User: The target is a CENP-V/GFA domain-containing protein from leotiomyceta.

Target sequence: MVLNGSCMCGKVKYQADADPAVKAMCHCQNCQKFSGSAFTTNFILPRSAFKLLSEKLGILGAPKHGEYTADSWFTYRAYFCGDCGSSLYGEPDSMPQMMSIKAGTLNNGAAQLTEGKIDAEAFVKRRVAYLKPIDGATQVEGMIQL

Starting antibody Fv, numbered sequentially along each chain: VH: QVQLQESGPGLVKPSETLSLTCTVSGFTEKVFFDHWVRQAPGKGLEWLGVIYSSGLPVYNTPFTSRLTISVDTSKNQFSLKLSSVTAADTAVYYCARPNLVLEEHWGQGTLVTVSS VL: EIVLTQSPDFQSVTPKEKVTITCRASQSIGRILHWYQQKPDQSPKLLIKHASELMSGIPSRFSGSGSGTDFTLTINSLEAEDAATYYCQQNYEWPFTFGQGTKLEIK

In silico complex, binder last:
């Protein structure tokens, strides 16, 4: 299945030519700050299947990124649109063969989130009190490794 | 508690397809990924590929034309098929299943000999 | 693909001595290097993940260090049960690869 996603303003577009290996929520503090929310929802898939799209019309651009040290002492590169601020995907150095797409940026994101079940939740001790564990999802105390 | 067991024919003729199944018992997590690794007699370990519980496979480059890895979650089984085998494919074949924090379970290995 | 080169290929060691095994990667792999032990006629066993993180149930005499291209496995006081072949392994990029192995024997 080919996944297509973009930022809110449309200047950054991407494509992934693979089904996710894992669909995961992350409750760590960095993900809370990166999303401005209680968690991120991630489609984790091979980095070789991911590509940024380019367009000769000149309105497509590369995202900007920030780096931070995750709780496990690995670097994480968090990519966002410099024009509209959309949080798009990340590159985890703890599993450099993988890409972490923020599921909300998929073009049919509501359908993708509704049809797909969450496979795992990471950093579950940090889950905010108004959320309950997802039924059937593997509960992981720390970082997910693939 | 968690056990992995490789099964399949121990003798395969040249040019035919090597077929193995890894059967898993005692594993209760929903998300997993299964590696296939082989070891020729007296030699080192060689990674063949991985399959995720989602059904997504990744193969070692020299094997992409001959190797198929699949998963049957309803039977708690993973399989390996290697076509067009030669004597160079004689090895002990291992399956292994890490969890999401890399705690690993390995099968005991099964010797497959390619000979006429 | 990333080649992992171990040294030495073989070592005969007296019990209680310190043993050092090295692994050199053909390119930087950060800390995405793991160490396995394989005893005769047994499957491999993961000892150390991410260069230095000791797995649960592994004796504390085992330790790992390094990052980038140069990595070391150390057994601080060798026990007879540590006679085995040791492999480093990377999953920094596809395909995953193993080192050629280091065989330890007891004198």
């Amino acid at each position: 299945m080919v996944l297509n996603g973009s930022c809110m303003c449309g200047k950054v577009k991407y494509q992934a030519d693979a089904d996710p290996a894992v669909k995961a929520m992350c409750h760590c503090q960095n993900c809370q700050k990166f999303s401005g929310s209680a968690f991120t929802t991630n489609f984790i898939l091979p980095r070789s299947a991911f590509k940024l799209l380019s367009e000769k019309l000149g309105i497509l651009g590369a995202p900007k990124h920030g780096e931070y040290t995750a709780d496990s002492w690995f670097t994480y590169r968090a990519y966002f649109c410099g024009d509209c601020g959309s949080s798009l995907y990340g590159e985890p150095d703890s599993m450099p063969q993988m890409m972490s797409i923020k599921a909300g940026t998929l073009n049919n994101g509501a359908a993708q989130l509704t049809e797909g079940k969450i496979d795992a939740e990471a950093f579950v001790k940090r889950r905010v009190a108004y959320l309950k564990p997802i039924d059937g999802a593997t509960q992981v105390e720390g970082m997910i490794q693939l | 508690q968690v056990q992995l067991q490789e099964s399949g024919p121990g003798l395969v003729k040249p040019s035919e397809t090597l077929s193995l199944t890894c059967t898993v018992s005692g594993f209760t997590e929903k998300v997993f990924f299964d590696h296939w690794v082989r070891q020729a007699p007296g030699k080192g370990l060689e990674w063949l590929g991985v399959i995720y519980s989602s059904g997504l496979p990744v193969y070692n480059t020299p094997f992409t034309s001959r190797l198929t890895i699949s998963v049957d979650t309803s039977k708690n089984q993973f399989s390996l098929k290697l076509s067009s085998v030669t004597a160079a494919d004689t090895a002990v074949y291992y399956c292994a299943r890490p969890n999401l924090v890399l705690e690993e379970h390995w099968g005991q290995g099964t010797l497959v000999t390619v000979s006429s | 693909e990333i080649v992992l080169t171990q040294s030495p290929d073989f070592q005969s060691v007296t019990p209680k001595e310190k043993v050092t095994i090295t692994c050199r990667a053909s390119q930087s792999i950060g800390r995405i290097l793991h160490w396995y032990q394989q005893k005769p006629d047994q499957s491999p066993k993961l000892l150390i993940k991410h260069a230095s993180e000791l797995m649960s149930g592994i004796p504390s005499r085992f330790s790992g260090s390094g990052s980038g291209t140069d990595f070391t496995l150390t057994i601080n006081s060798l026990e007879a049960e540590d006679a085995a072949t040791y492999y480093c392994q990377q999953n920094y990029e596809w395909p995953f690869t193993f080192g050629q192995g280091t065989k330890l024997e007891i004198k």

Reply: All structures and binding effects here are computed predictions, not measurements.

User: Light-chain Trp94 rests against target Gln97 and Met98. If we introduce W94F, should we expect the binder to improve?

Reply: Yes, improvement is expected, and this becomes the running best. Phe94 keeps those contacts and adds target Pro46, while light-chain Arg31 stops packing against target Trp73. The smaller ring probably fits this patch more comfortably.

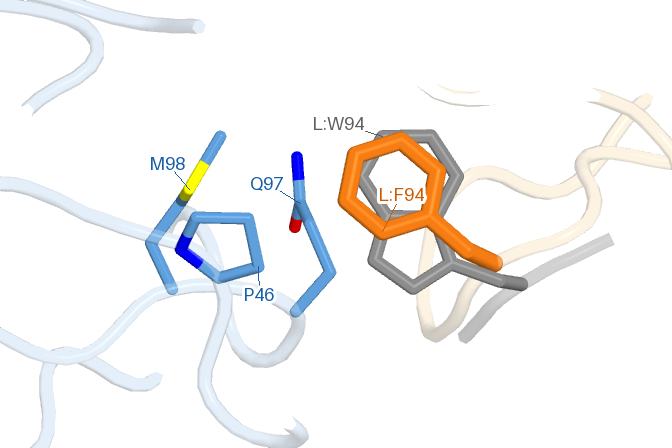
Light-chain W94F, with the old side chain gray, the new one orange, and target Pro46, Gln97 and Met98 blue. Here and below, any dashes link polar atoms that lie close in one sampled model; the text goes by what most predictions agree on, which may be fewer bonds.

User: Heavy-chain Leu56 touches target Ala21 and Pro46. Does L56D give stronger predicted binding than the running best?

Reply: No, predicted binding weakens, so leucine stays. Asp56 hydrogen-bonds to the backbone of target Asp19 but sits near its negative charge, and heavy-chain Ser54 loses its bond to target Pro20. Lost nonpolar packing and charge repulsion likely outweigh the new bond.

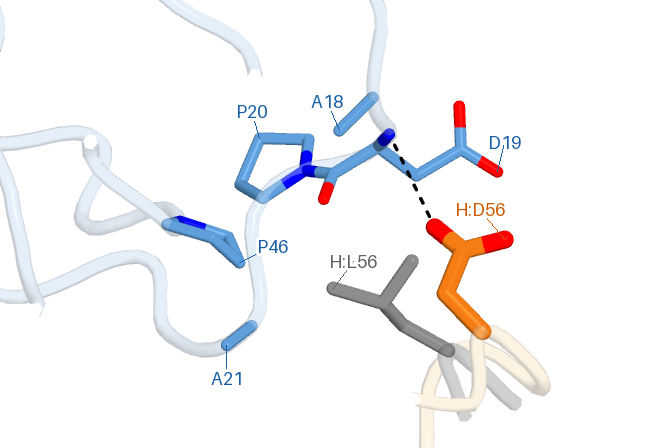
Heavy-chain L56D beside target Asp19, Pro20, Ala21 and Pro46.

User: Heavy-chain Phe33 lies against target Leu146. Does F33Q reduce the modelled affinity?

Reply: No, modelled affinity stays about level, and the edit is not kept. Gln33 still touches target Leu146 and hydrogen-bonds to its backbone, while light-chain His50 loses its bond to target Gln145. These changes may cancel.

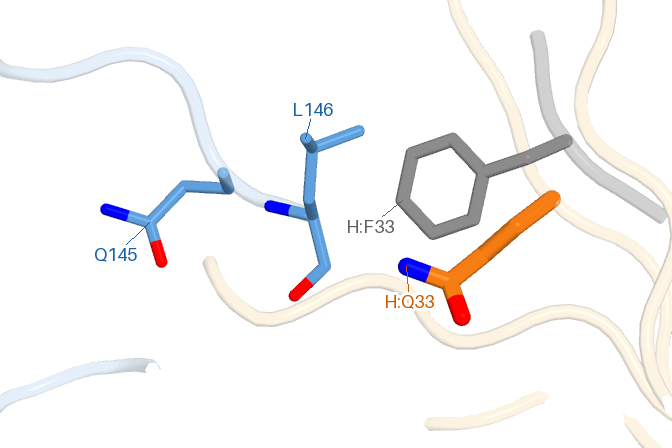
Heavy-chain F33Q with target Gln145 and Leu146.

User: Heavy-chain Leu56 contacts target Ala21 and Pro46. Light-chain Asn91 grazes target Pro96, Gln97 and Leu146, and light-chain Phe94 covers target Pro46, Gln97 and Met98. Is heavy-chain L56R + light-chain N91G + light-chain F94L beneficial, detrimental or neutral?

Reply: It is predicted to be strongly detrimental, and none of it is kept. Arg56 trades leucine's contacts for target Ala18 and a bond to the backbone of target Asp17. Gly91 and Leu94 only skim the target. Lost packing at heavy-chain 56 and light-chain 94 is a plausible cause, but no single edit can be blamed.

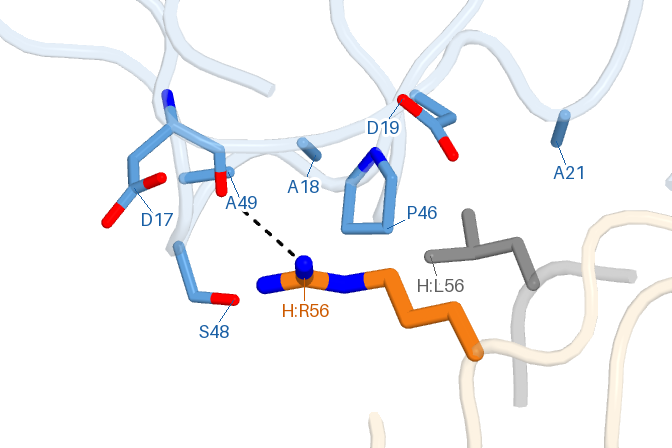
Heavy-chain L56R among target Asp17, Ala18, Ala21 and Pro46.

User: If we introduce light-chain N91D, where asparagine brushes target Pro96, Gln97 and Leu146, should we expect improvement?

Reply: No, expect no meaningful change; the running best stands. Asp91 brushes the same residues, perhaps too lightly for its charge to matter. Light-chain Arg31 gains a bond to the backbone of target Ser72 without evident benefit.

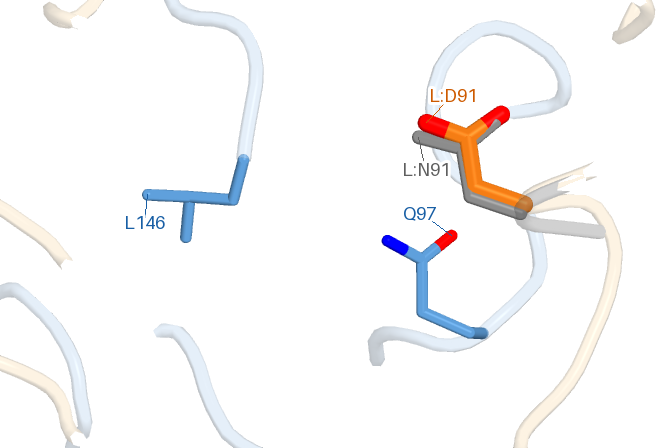
Light-chain N91D near target Gln97 and Leu146.

User: Heavy-chain Phe33 touches target Leu146, heavy-chain Pro57 has no lasting contact, and light-chain Asn91 has only those glancing ones. Does heavy-chain F33Q + heavy-chain P57T + light-chain N91L strengthen predicted binding?

Reply: Yes, stronger binding is predicted, and all three edits enter the running best. Gln33 and Leu91 hardly reach the target, and Thr57 makes no stable contact. Elsewhere, heavy-chain Leu102 replaces heavy-chain Tyr52 against target Leu146, light-chain Lys49 takes over from His50 in bonding to target Gln145, and heavy-chain Glu29 meets target Thr138. The benefit may be indirect, and this step cannot assign it to one edit.

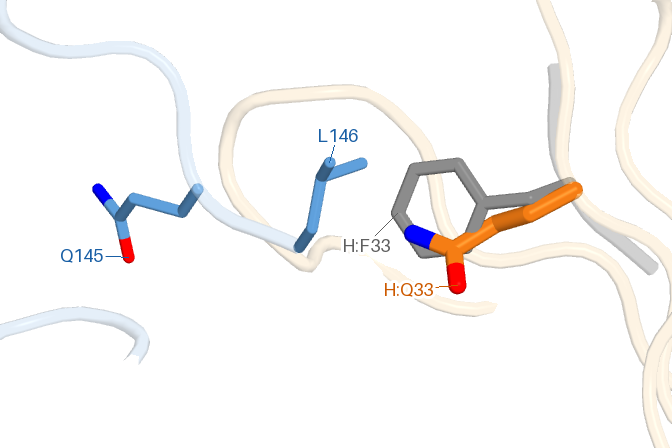
Heavy-chain F33Q alongside target Gln145 and Leu146.

User: Heavy-chain Thr57 has no regular partner on the target. Does reverting it with T57P reduce predicted affinity?

Reply: No, predicted affinity is essentially unchanged, and Thr57 stays. Proline also makes no lasting contact. Since heavy-chain F33Q alone is neutral too, the previous gain may come from light-chain N91L or its pairing with Gln33.

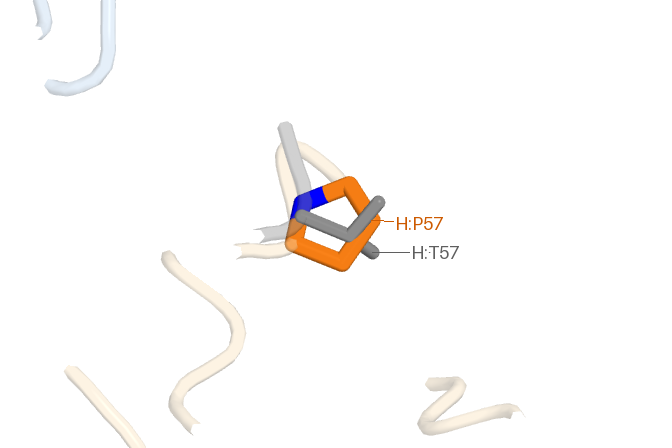
Heavy-chain T57P, with no target residue close enough to draw.

User: Heavy-chain Gln33 skims target Gln145 and Leu146, light-chain Ile32 sits against target Phe74, Ser94 and Pro96, and light-chain Glu93 grazes target Gln97. Choose a label for heavy-chain Q33M + light-chain I32S + light-chain E93Q: beneficial, detrimental or neutral.

Reply: Neutral, by prediction, so the edits are dropped. Met33 packs against target Leu146, Ser32 retains only target Pro96, and Gln93 still grazes target Gln97. Packing gained on one side may offset packing lost on the other.

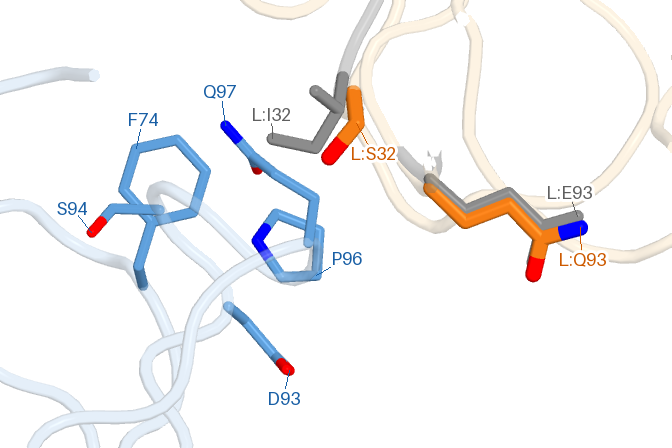
Light-chain I32S + E93Q with target Phe74, Ser94, Pro96 and Gln97.

User: Light-chain Phe96 leans on target Gln97. Should we expect F96S to improve the binder?

Reply: No, expect about the same result, and Phe96 stays. Serine loses that contact, while heavy-chain Leu100 picks up target Ile144. The ring appears dispensable here.

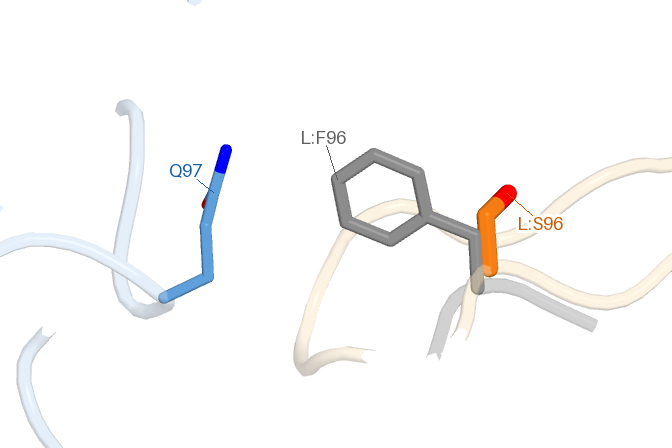
Light-chain F96S next to target Gln97.

User: Light-chain Glu93 only just reaches target Gln97. Does E93N bring stronger predicted binding?

Reply: No, predicted binding roughly matches the running best, which stands. Asn93 is equally peripheral, suggesting that the charge matters little. Light-chain Phe94 slips off target Pro46 at no apparent cost.

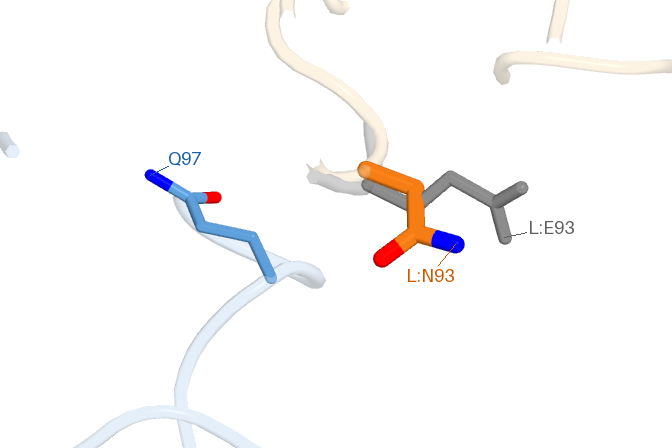
Light-chain E93N near target Gln97.

User: Heavy-chain Pro98, in CDR-H3, makes no persistent target contact. Does P98A reduce the computed affinity?

Reply: No, computed affinity rises, and Ala98 joins the running best. It makes no persistent contact either, but heavy-chain Ser54 now touches target Ala21 and bonds to its backbone, and heavy-chain Leu100 reaches target Ile144. Removing proline's backbone constraint may let the loops settle differently, though the contacts do not establish this.

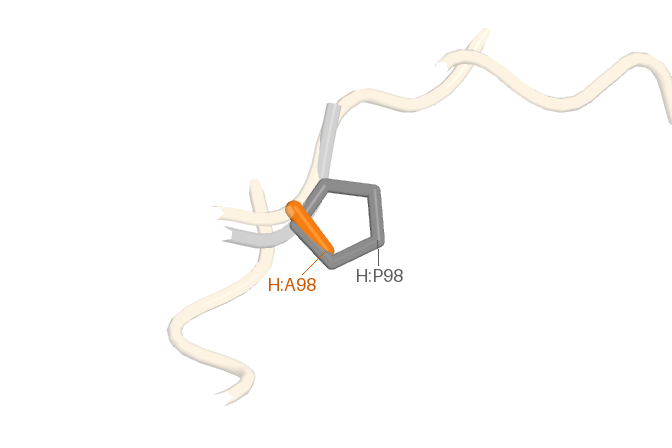
Heavy-chain P98A, with no target residue within drawing range.

User: Light-chain Arg31 bonds to the backbone of target Trp73 and touches target Phe74. Is R31M beneficial, detrimental or neutral?

Reply: The prediction is neutral, so Arg31 remains. Methionine gives up the hydrogen bond but lies against both aromatic residues, probably an even exchange.

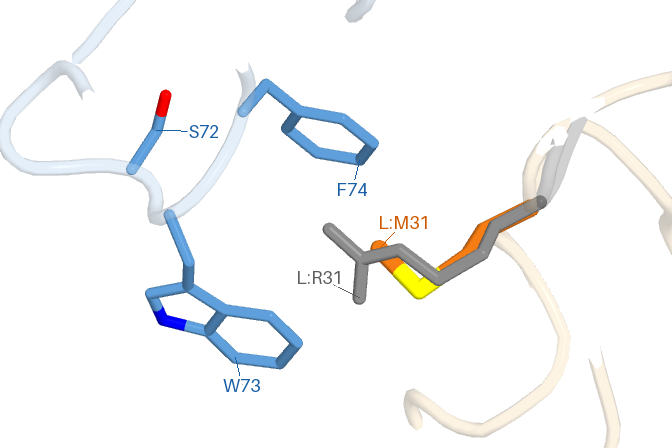
Light-chain R31M beside target Ser72, Trp73 and Phe74.

User: Heavy-chain Leu100 nestles against target Thr138, Val140 and Ile144, and its backbone bonds to that of target Gln145. If we introduce L100T, should we expect improvement?

Reply: No, expect little change, and leucine is retained. Thr100 loses the packing but preserves the backbone bond, which suggests that this side chain contributes less than its contacts imply.

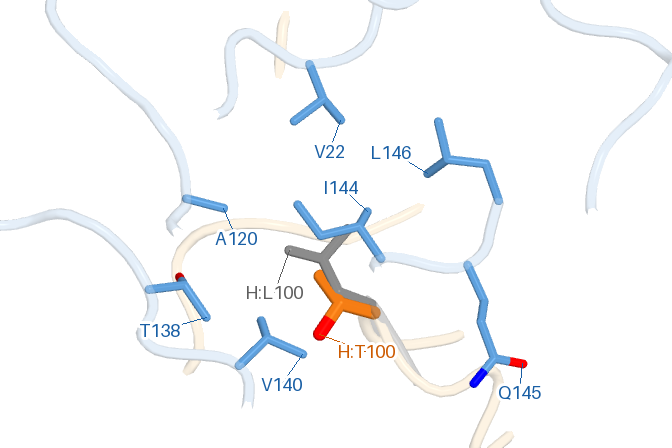
Heavy-chain L100T among target Thr138, Val140, Ile144 and Gln145.

User: Heavy-chain Tyr52 rests on target Ala21 and Met98. Does Y52R give stronger predicted binding than the running best?

Reply: No, predicted binding weakens sharply, so Tyr52 stays. Arg52 makes only glancing contacts, heavy-chain Ser54 loses its bonds to target Pro20 and Ala21, and heavy-chain Leu102 leaves target Leu146. A flexible, charged side chain probably cannot replace the ring on this nonpolar surface.

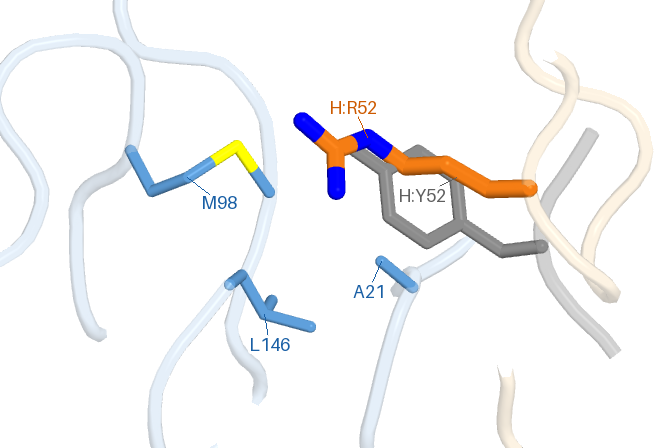
Heavy-chain Y52R with target Ala21, Met98 and Leu146.

User: Heavy-chain Glu29 and Glu103 lack stable target contacts, and heavy-chain Val101 brushes target Val140 and Gln145. Does heavy-chain E29D + V101I + E103R reduce predicted affinity?

Reply: No, predicted affinity is about the same, and the edits are not kept. Ile101 brushes the same residues, while Asp29 and Arg103 remain unengaged, which may explain why even a charge reversal is tolerated.

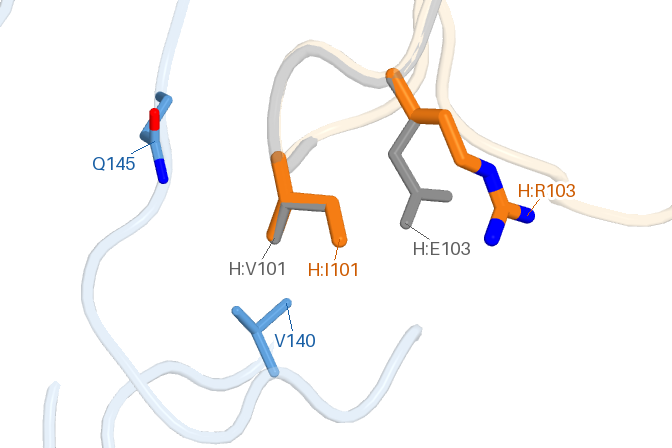
Heavy-chain V101I + E103R with target Val140 and Gln145.

User: Which design is best overall?

Reply: The one carrying heavy-chain F33Q + P57T + P98A and light-chain N91L + W94F. It is predicted to bind far better than the start, with a confidently modelled interface.

Its sequence: VH: QVQLQESGPGLVKPSETLSLTCTVSGFTEKVFQDHWVRQAPGKGLEWLGVIYSSGLTVYNTPFTSRLTISVDTSKNQFSLKLSSVTAADTAVYYCARANLVLEEHWGQGTLVTVSS VL: EIVLTQSPDFQSVTPKEKVTITCRASQSIGRILHWYQQKPDQSPKLLIKHASELMSGIPSRFSGSGSGTDFTLTINSLEAEDAATYYCQQLYEFPFTFGQGTKLEIK

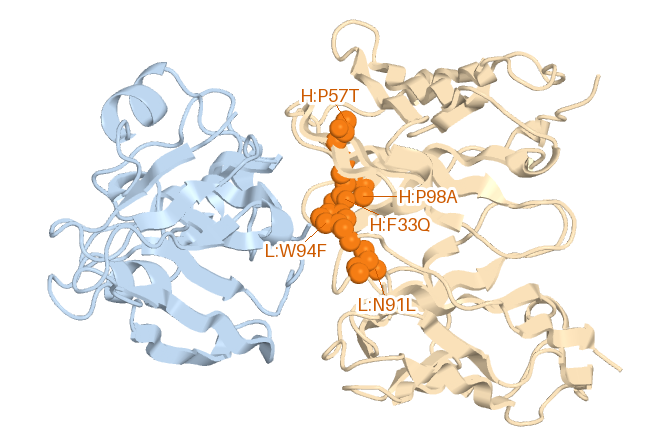
The whole final complex, with the target pale blue, the binder pale orange and side chains that differ from the start as orange spheres.

User: What does this target want from a binder?

Reply: The predictions favor nonpolar coverage of target Ala21, Pro46 and Met98: an aromatic ring at heavy-chain 52, leucine at heavy-chain 56, and phenylalanine over tryptophan at light-chain 94. Nearby, the small, polar heavy-chain Ser54 bonds to the backbone of target Pro20, a link missing from every variant that fares worse.

They also favor alanine over proline at heavy-chain 98 and, less certainly, light-chain Leu91 alongside heavy-chain Gln33, although these make little or no direct contact. Heavy-chain Leu100 and Leu102 hold the target's C-terminal end, and light-chain Arg31 and Ile32 cover target Phe74. These areas seem more forgiving, accepting threonine at heavy-chain 100 or methionine at light-chain 31.

What the predictions disfavor is charge in place of the nonpolar packing around target Ala21, especially arginine at heavy-chain 52, and also aspartate at heavy-chain 56, close to target Asp19.